# Exploring a minibinder against PilT

The target is the twitching motility protein PilT from the Bacteroidota/Chlorobiota group.

Target sequence: MASKIFIDTDVIIDLLIDRQPHAIAASILFDLADKNELKVYTSSLCFNNVHYILRKELGDRKTRAVIGELLEIVEVLSVSGKDISNAVTSEFKDFEDAIQHSVAISEKGINAIVTRNTKDYKKSKIAVFNSDTYVQMIVNGAR

Starting binder: MSEEKELYAIALELFIGELAEKLRESGADFDYEDIVELLEAIERDDEKAEEAFERLARKAGLRSEIFWNPLKNAVRESADDGVVDRVVESLKRS

Folding the sequences together gives this model.
């Protein structure tokens, strides 16, 4: 049974704007997800930001094509009013991170959050990795 | 090899292995030299390299939009470590 992880917005952005060195680790995660060797979740919250950022570089048409491919690889979780209420009362400093965390812990079986900025998730109830460390854990475990 | 260089080599092997496997499964008229030509085009920064990848990916039923830049970077970051040559050798033997 494939491991289930939640990725936040910055991992998706790193991949899509080709931000090195983080983009290559992110690409390995998405390749594993595409092969069904990893179950990757994210929230619907991130896609407005993804479109906004990518549109500036690629234009709307290509950005939609990129998002379309991403949607076939990752499972997108809804953000509920309960997730917002949880974020309001949370100890997270960043409100968006609080929402993302609430979404991640509400989906049964997700055992890790993958984010570029692990310090932003120090209040997380589940394990937190950046893309590089998560990929290296998988690679070292397989070897 | 640094941890970052290792990730580029891993990515290159994964991406090209999958491309070759899917091309064979598709029943397309496929020669490993098409992939070699793609890799060489990327190394030379040929402006037609992206289009070449898109055509092969389409034949393979693979996604091209999100994997082009990762493939390009994996090739270029692995070029001086002999990894590209090893991948080409693996294609000839499979």
């Amino acid at each position: 049974m494939a491991s289930k992880i939640f990725i936040d917005t910055d991992v998706i952005i790193d991949l899509l704007i080709d931000r090195q060195p983080h983009a290559i680790a992110a690409s390995i995660l998405f390749d594993l997800a595409d092969k069904n060797e990893l179950k990757v979740y994210t929230s619907s919250l991130c896609f407005n930001n993804v479109h906004y950022i990518l549109r500036k570089e690629l234009g709307d048409r290509k950005t939609r094509a990129v998002i379309g491919e991403l949607l076939e690889i990752v499972e997108v979780l809804s953000v509920s009013g309960k997730d917002i209420s949880n974020a309001v009362t949370s100890e997270f400093k960043d409100f968006e991170d609080a929402i993302q965390h609430s979404v991640a812990i509400s989906e049964k079986g997700i055992n890790a959050i993958v984010t570029r900025n692990t310090k932003d998730y120090k209040k997380s109830k589940i394990a937190v990795f950046n893309s590089d460390t998560y990929v290296q854990m998988i690679v070292n475990g397989a070897r | 090899m640094s941890e970052e260089k290792e990730l580029y080599a891993i990515a290159l092997e994964l991406f090209i292995g999958e491309l070759a496997e899917k091309l064979r499964e598709s029943g397309a008229d496929f020669d490993y030299e098409d992939i070699v030509e793609l890799l060489e085009a990327i190394e030379r920064d040929d402006e037609k390299a992206e289009e070449a990848f898109e055509r092969l990916a389409r034949k393979a039923g693979l996604r091209s939009e999100i994997f082009w830049n990762p493939l390009k970077n994996a090739v270029r970051e692995s070029a001086d470590d002999g990894v590209v040559d090893r991948v080409v050798e693996s294609l000839k033997r499979s």

All structures and binding effects here are computed predictions that experiments would have to confirm.

## 1. R63Y+N69H

Binder loop residue R63 lies against target D34, E69, E72 and I73, forming salt bridges with D34 and E72, while N69 in helix 4 touches target D18. Can R63Y+N69H out-bind the working design, initially the starting binder, in the prediction?

No, it roughly ties. Both new rings keep the same neighbors, though the salt bridges disappear, so those bridges appear dispensable in this combination.

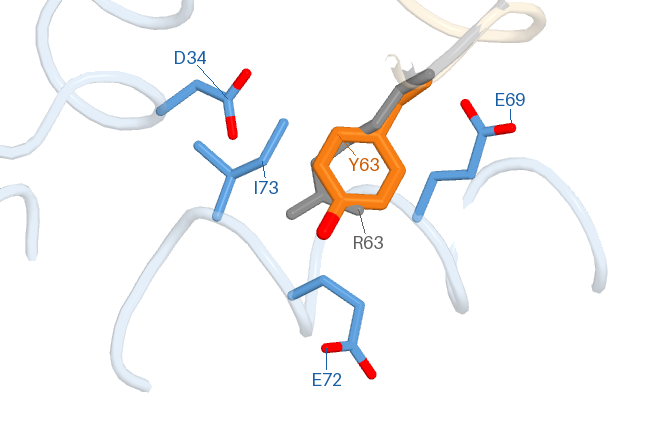
R63Y beside target D34, E69, E72 and I73, with the old side chain gray, the new one orange and target residues blue. Throughout, dashed lines are the polar contacts of just the one model drawn; only those that persist from model to model count as bonds in the text.

## 2. E50Q

Binder E50, in helix 3, forms a salt bridge with target K62. Does E50Q reduce predicted binding?

No, binding holds. Neutral glutamine only grazes K62, suggesting that the charge pair contributes little.

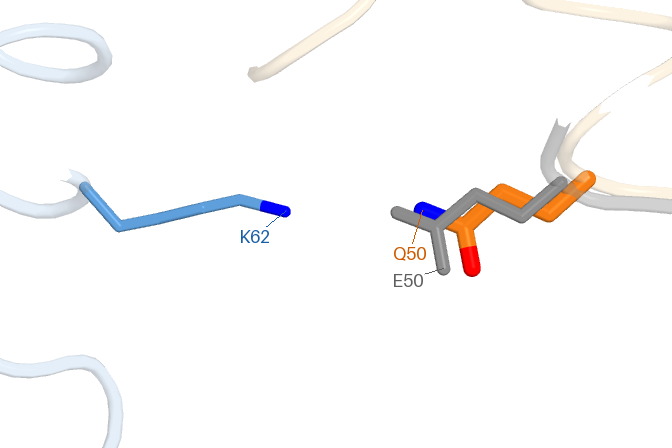
E50Q beside target K62.

## 3. E50T

Threonine is a shorter, branched replacement for the binder glutamate that pairs with target K62. Would you expect E50T to leave the target more firmly bound?

No, it is predicted to bind about as firmly. T50 makes no lasting target contact, further evidence that this position matters little.

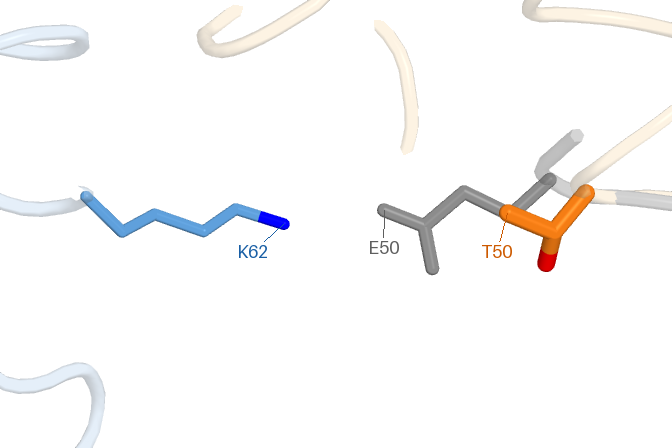
E50T with target K62.

## 4. A11V+F15L

In binder helix 1, A11 nestles against target I24 and I28, and F15 covers target S27 and D31. Does A11V+F15L bring about stronger predicted binding?

No, binding weakens. V11 keeps both neighbors, but L15 only brushes D31, and binder Y8 loses its hydrogen bond to target Q20. Crowding by valine or loss of the ring could be responsible.

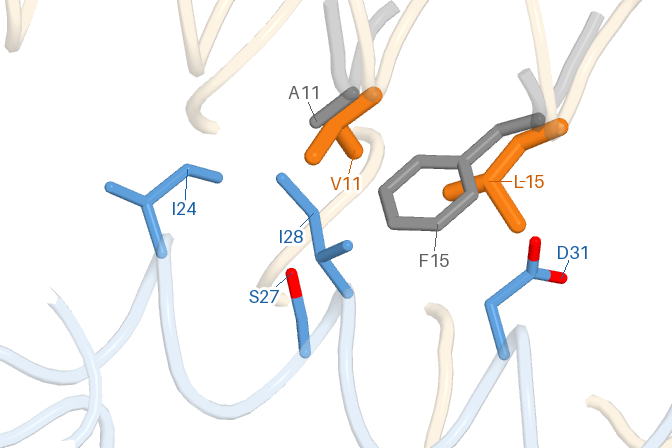
A11V+F15L near target I24, S27, I28 and D31.

## 5. E6V+E65Q

Binder E6, in helix 1, forms a salt bridge with target R143. Binder loop residue E65 touches target A65 and V66 and makes a backbone hydrogen bond to target E69, whose negative charge sits near its own. Can E6V+E65Q out-bind the working design in the model?

No, they come out about level. V6 loses steady contact, while Q65 keeps V66 and the hydrogen bond, but not A65. Relief from repulsion may offset the lost contacts, or neither mutation may matter much.

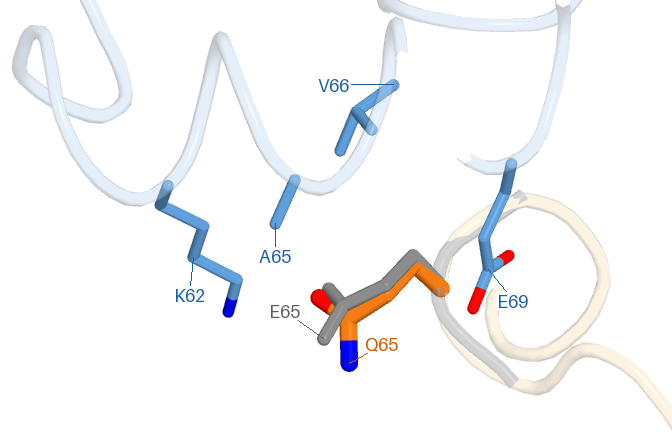
E65Q near target K62, A65, V66 and E69.

## 6. L14I+F15L

Binder L14, in helix 1, skims target I28, D31 and K35, while F15 rests on target S27 and D31. Does L14I+F15L reduce computed binding?

No, it stays about the same. I14 now leans on D31, and L15 makes a backbone hydrogen bond to it. This casts suspicion on A11V in design 4, although I14 could instead be compensating for the missing ring.

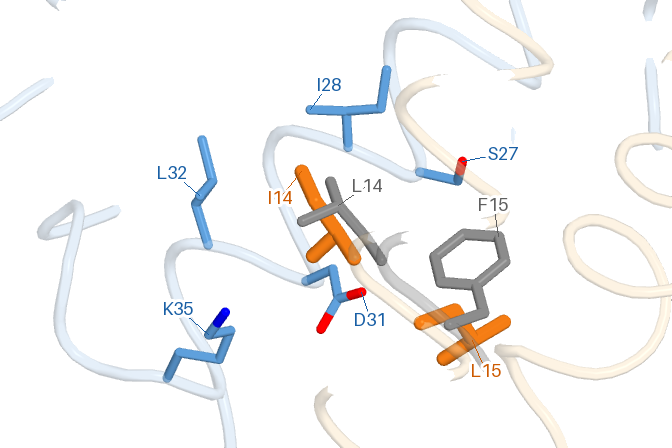
L14I+F15L near target S27, I28, D31, L32 and K35.

## 7. E4T

Binder E4, near the start of helix 1, touches target P21. Might E4T leave the target held more firmly?

No, the predicted hold is similar. The shorter threonine hardly reaches P21, so this contact seems expendable.

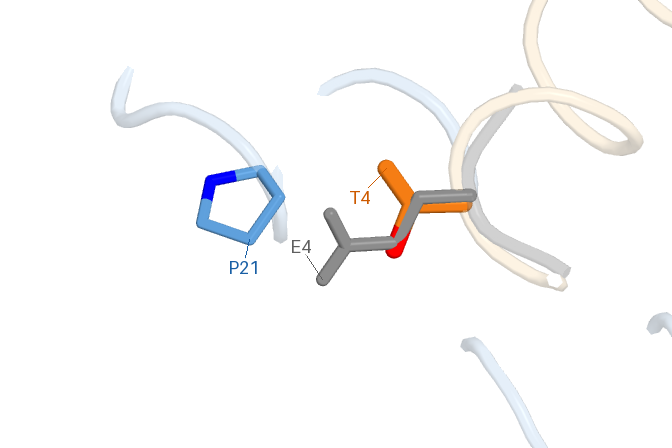
E4T beside target P21.

## 8. P70R+A74G

In binder helix 4, P70 sits against target S27, and A74 lightly contacts target I24. Does P70R+A74G bring about stronger binding?

No, predicted binding is far weaker, and the binder cannot be placed reliably. Arginine may be too bulky here, and glycine may loosen the helix, but their effects cannot be separated.

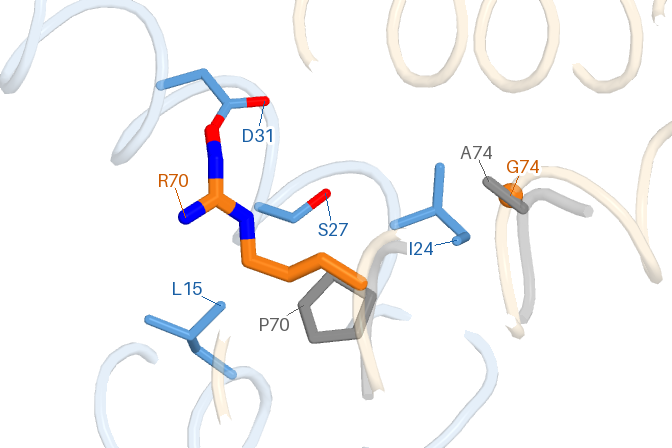
P70R+A74G with target L15, I24, S27 and D31.

## 9. L14F

Binder L14 has only glancing contact with target I28, D31 and K35. Can L14F out-bind the working design?

No, it falls short in the prediction. F14 settles against I28, while the salt bridge from binder E18 to target K35 disappears. Designs that tie also lose that bridge, so an awkward fit of the larger ring is a likelier explanation.

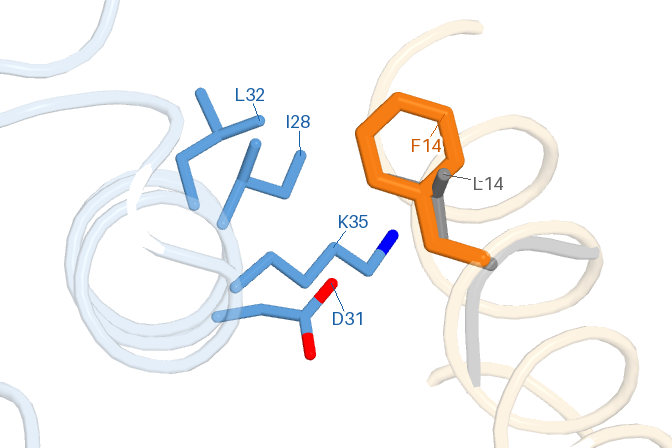
L14F near target I28, D31, L32 and K35.

## 10. N73K

Binder N73, in helix 4, hydrogen-bonds to target D18. Does N73K reduce predicted binding?

Yes, it does. K73 merely grazes target D18 and Q20. Despite its complementary charge, the long lysine apparently cannot replace a short, well-placed hydrogen-bonding group.

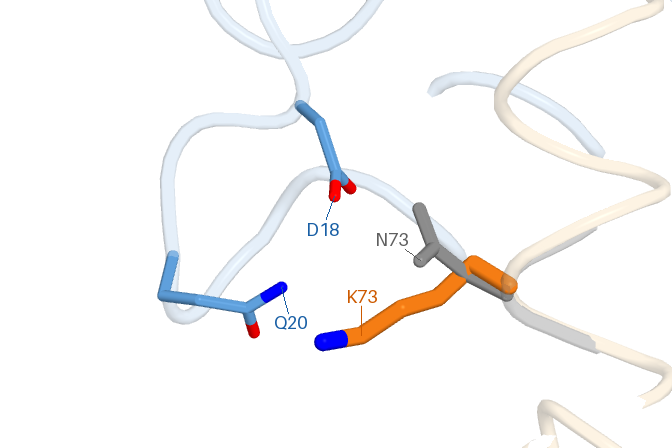
N73K near target D18 and Q20.

## 11. E65L

Binder E65 lies over target A65 and V66, close to the like charge of target E69. Would you expect E65L to leave the target more firmly bound?

Yes, the predicted hold is firmer, and this becomes the working design. L65 keeps all these neighbors and the backbone hydrogen bond to E69, without the repulsion. Since neutral glutamine only ties in design 5, albeit alongside E6V, leucine's hydrophobic fit probably matters too.

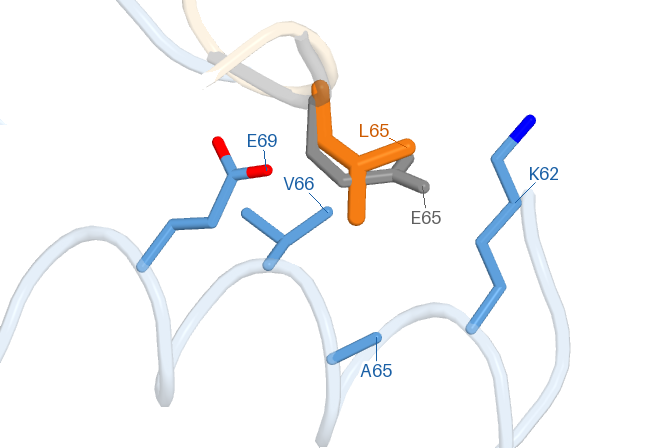
E65L near target K62, A65, V66 and E69.

## 12. I10L+S64E

In the working design, I10 of helix 1 contacts target I28 and V139, and loop residue S64 makes a backbone hydrogen bond to target E69. Does I10L+S64E bring about stronger binding?

Yes, stronger binding is predicted, and both mutations join E65L in the working design. L10 keeps I28 but leaves V139, E64 preserves the hydrogen bond, and binder R63 regains the contact with target D34 that it lost in design 11. These shifts do not clearly explain the gain, and neither mutation can be credited alone.

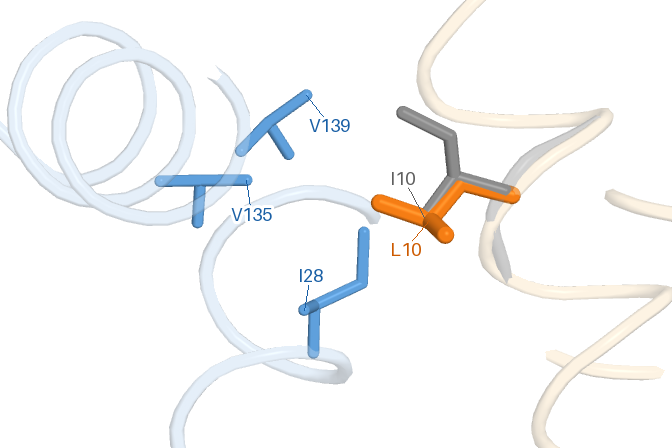
I10L near target I28, V135 and V139.

## 13. I66L

Binder loop residue I66 fits against target L16 and I73 and makes a backbone hydrogen bond to target E69. Can I66L out-bind the working design?

No, it is predicted to fall short. L66 keeps the hydrogen bond but trades L16 and I73 for target E69 and L70. The two side chains are the same size, so branching probably decides the fit.

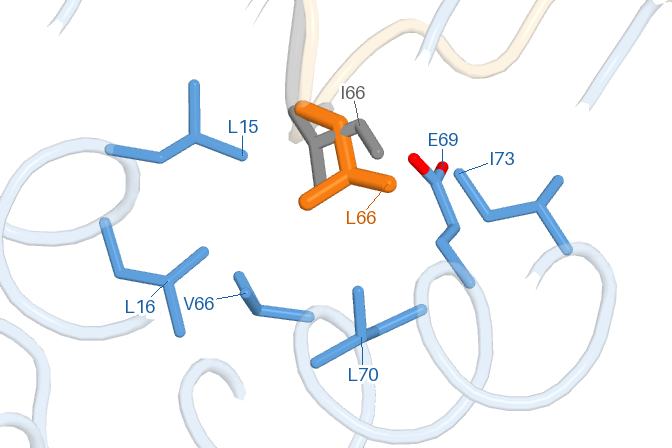
I66L among target L15, L16, V66, E69, L70 and I73.

## 14. L7S

Binder L7, in helix 1, contacts target I24, I28 and V135. Does L7S reduce predicted binding?

Yes, sharply, and no dependable binding arrangement emerges. Small, polar serine presumably cannot cover this hydrophobic patch, which points to L7 as an anchor.

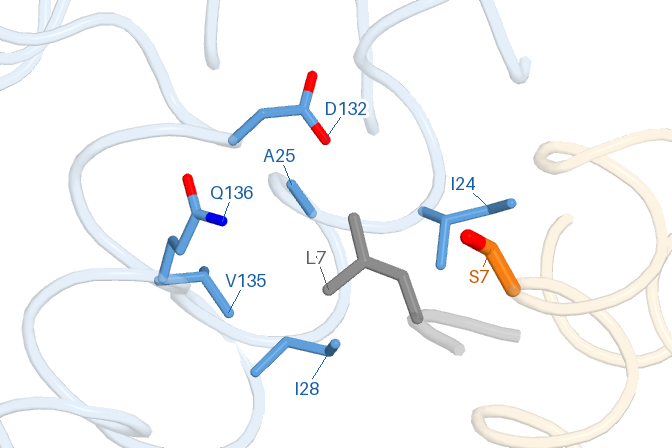
L7S with target I24, A25, I28, D132, V135 and Q136.

## 15. E18D+F67H

Binder E18, in helix 1, pairs with target K35 near the like-charged target D31. Binder F67, in helix 4, rests against target F30, D31 and I73. Might E18D+F67H leave the target more firmly bound?

No, the modelled hold is much weaker. D18 keeps the glutamate's interactions, whereas H67 hydrogen-bonds to D31 and abandons F30 and I73. Binder E64 also loses its hydrogen bond to target E69. Lost hydrophobic contact at position 67 is the likelier cause, though neither mutation is tested alone.

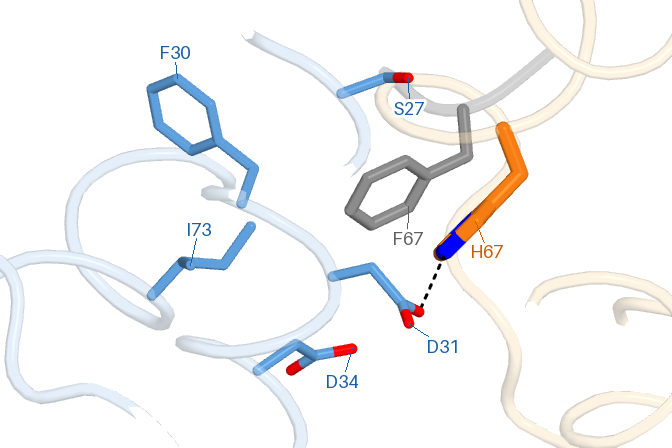
F67H near target S27, F30, D31, D34 and I73.

## 16. L10R

Binder L10 rests against target I28. Does L10R bring about stronger computed binding?

No, binding weakens. R10 touches target V139 instead of I28. A charged side chain probably suits this nonpolar surface less well than leucine or isoleucine does.

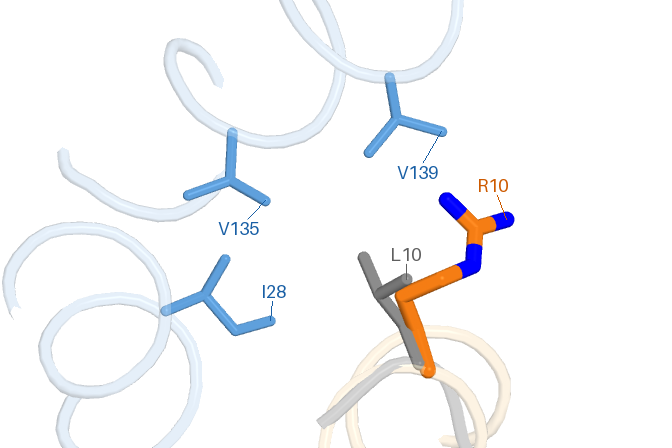
L10R near target I28, V135 and V139.

## What this target wants

The best design overall is design 12, carrying I10L+S64E+E65L and predicted to bind better than the starting binder.

Final binder: MSEEKELYALALELFIGELAEKLRESGADFDYEDIVELLEAIERDDEKAEEAFERLARKAGLRELIFWNPLKNAVRESADDGVVDRVVESLKRS

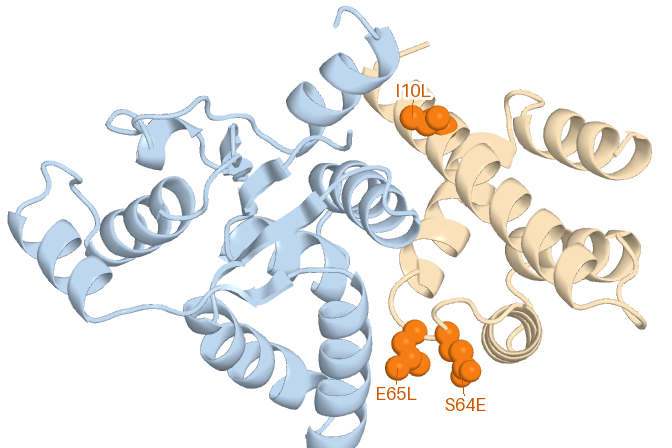
The final complex, with the target pale blue, the binder pale orange and the side chains that differ from the start as orange spheres.

The predictions favor hydrophobic coverage of two target regions. Binder L7, L10 and A11 cover the patch around target I24, I28 and V135. Binder L65 covers target A65 and V66, I66 reaches target L16 and I73, and F67 meets target F30 and I73.

Among polar contacts, they favor keeping the backbone hydrogen bonds from binder positions 64–66 to target E69, and binder N73's bond to target D18. Binder Y8 also retains its bond to target Q20, though it is never mutated. Position 4 and the salt bridges from positions 6, 50 and 63 appear more forgiving.

On the binder, the predictions argue against serine at 7, arginine at 10, phenylalanine at 14, glutamate at 65, leucine at 66 and lysine at 73. They also disfavor A11V+F15L and, more strongly, P70R+A74G and E18D+F67H. Overall, they favor well-fitting nonpolar side chains at the hydrophobic patches over additional charges.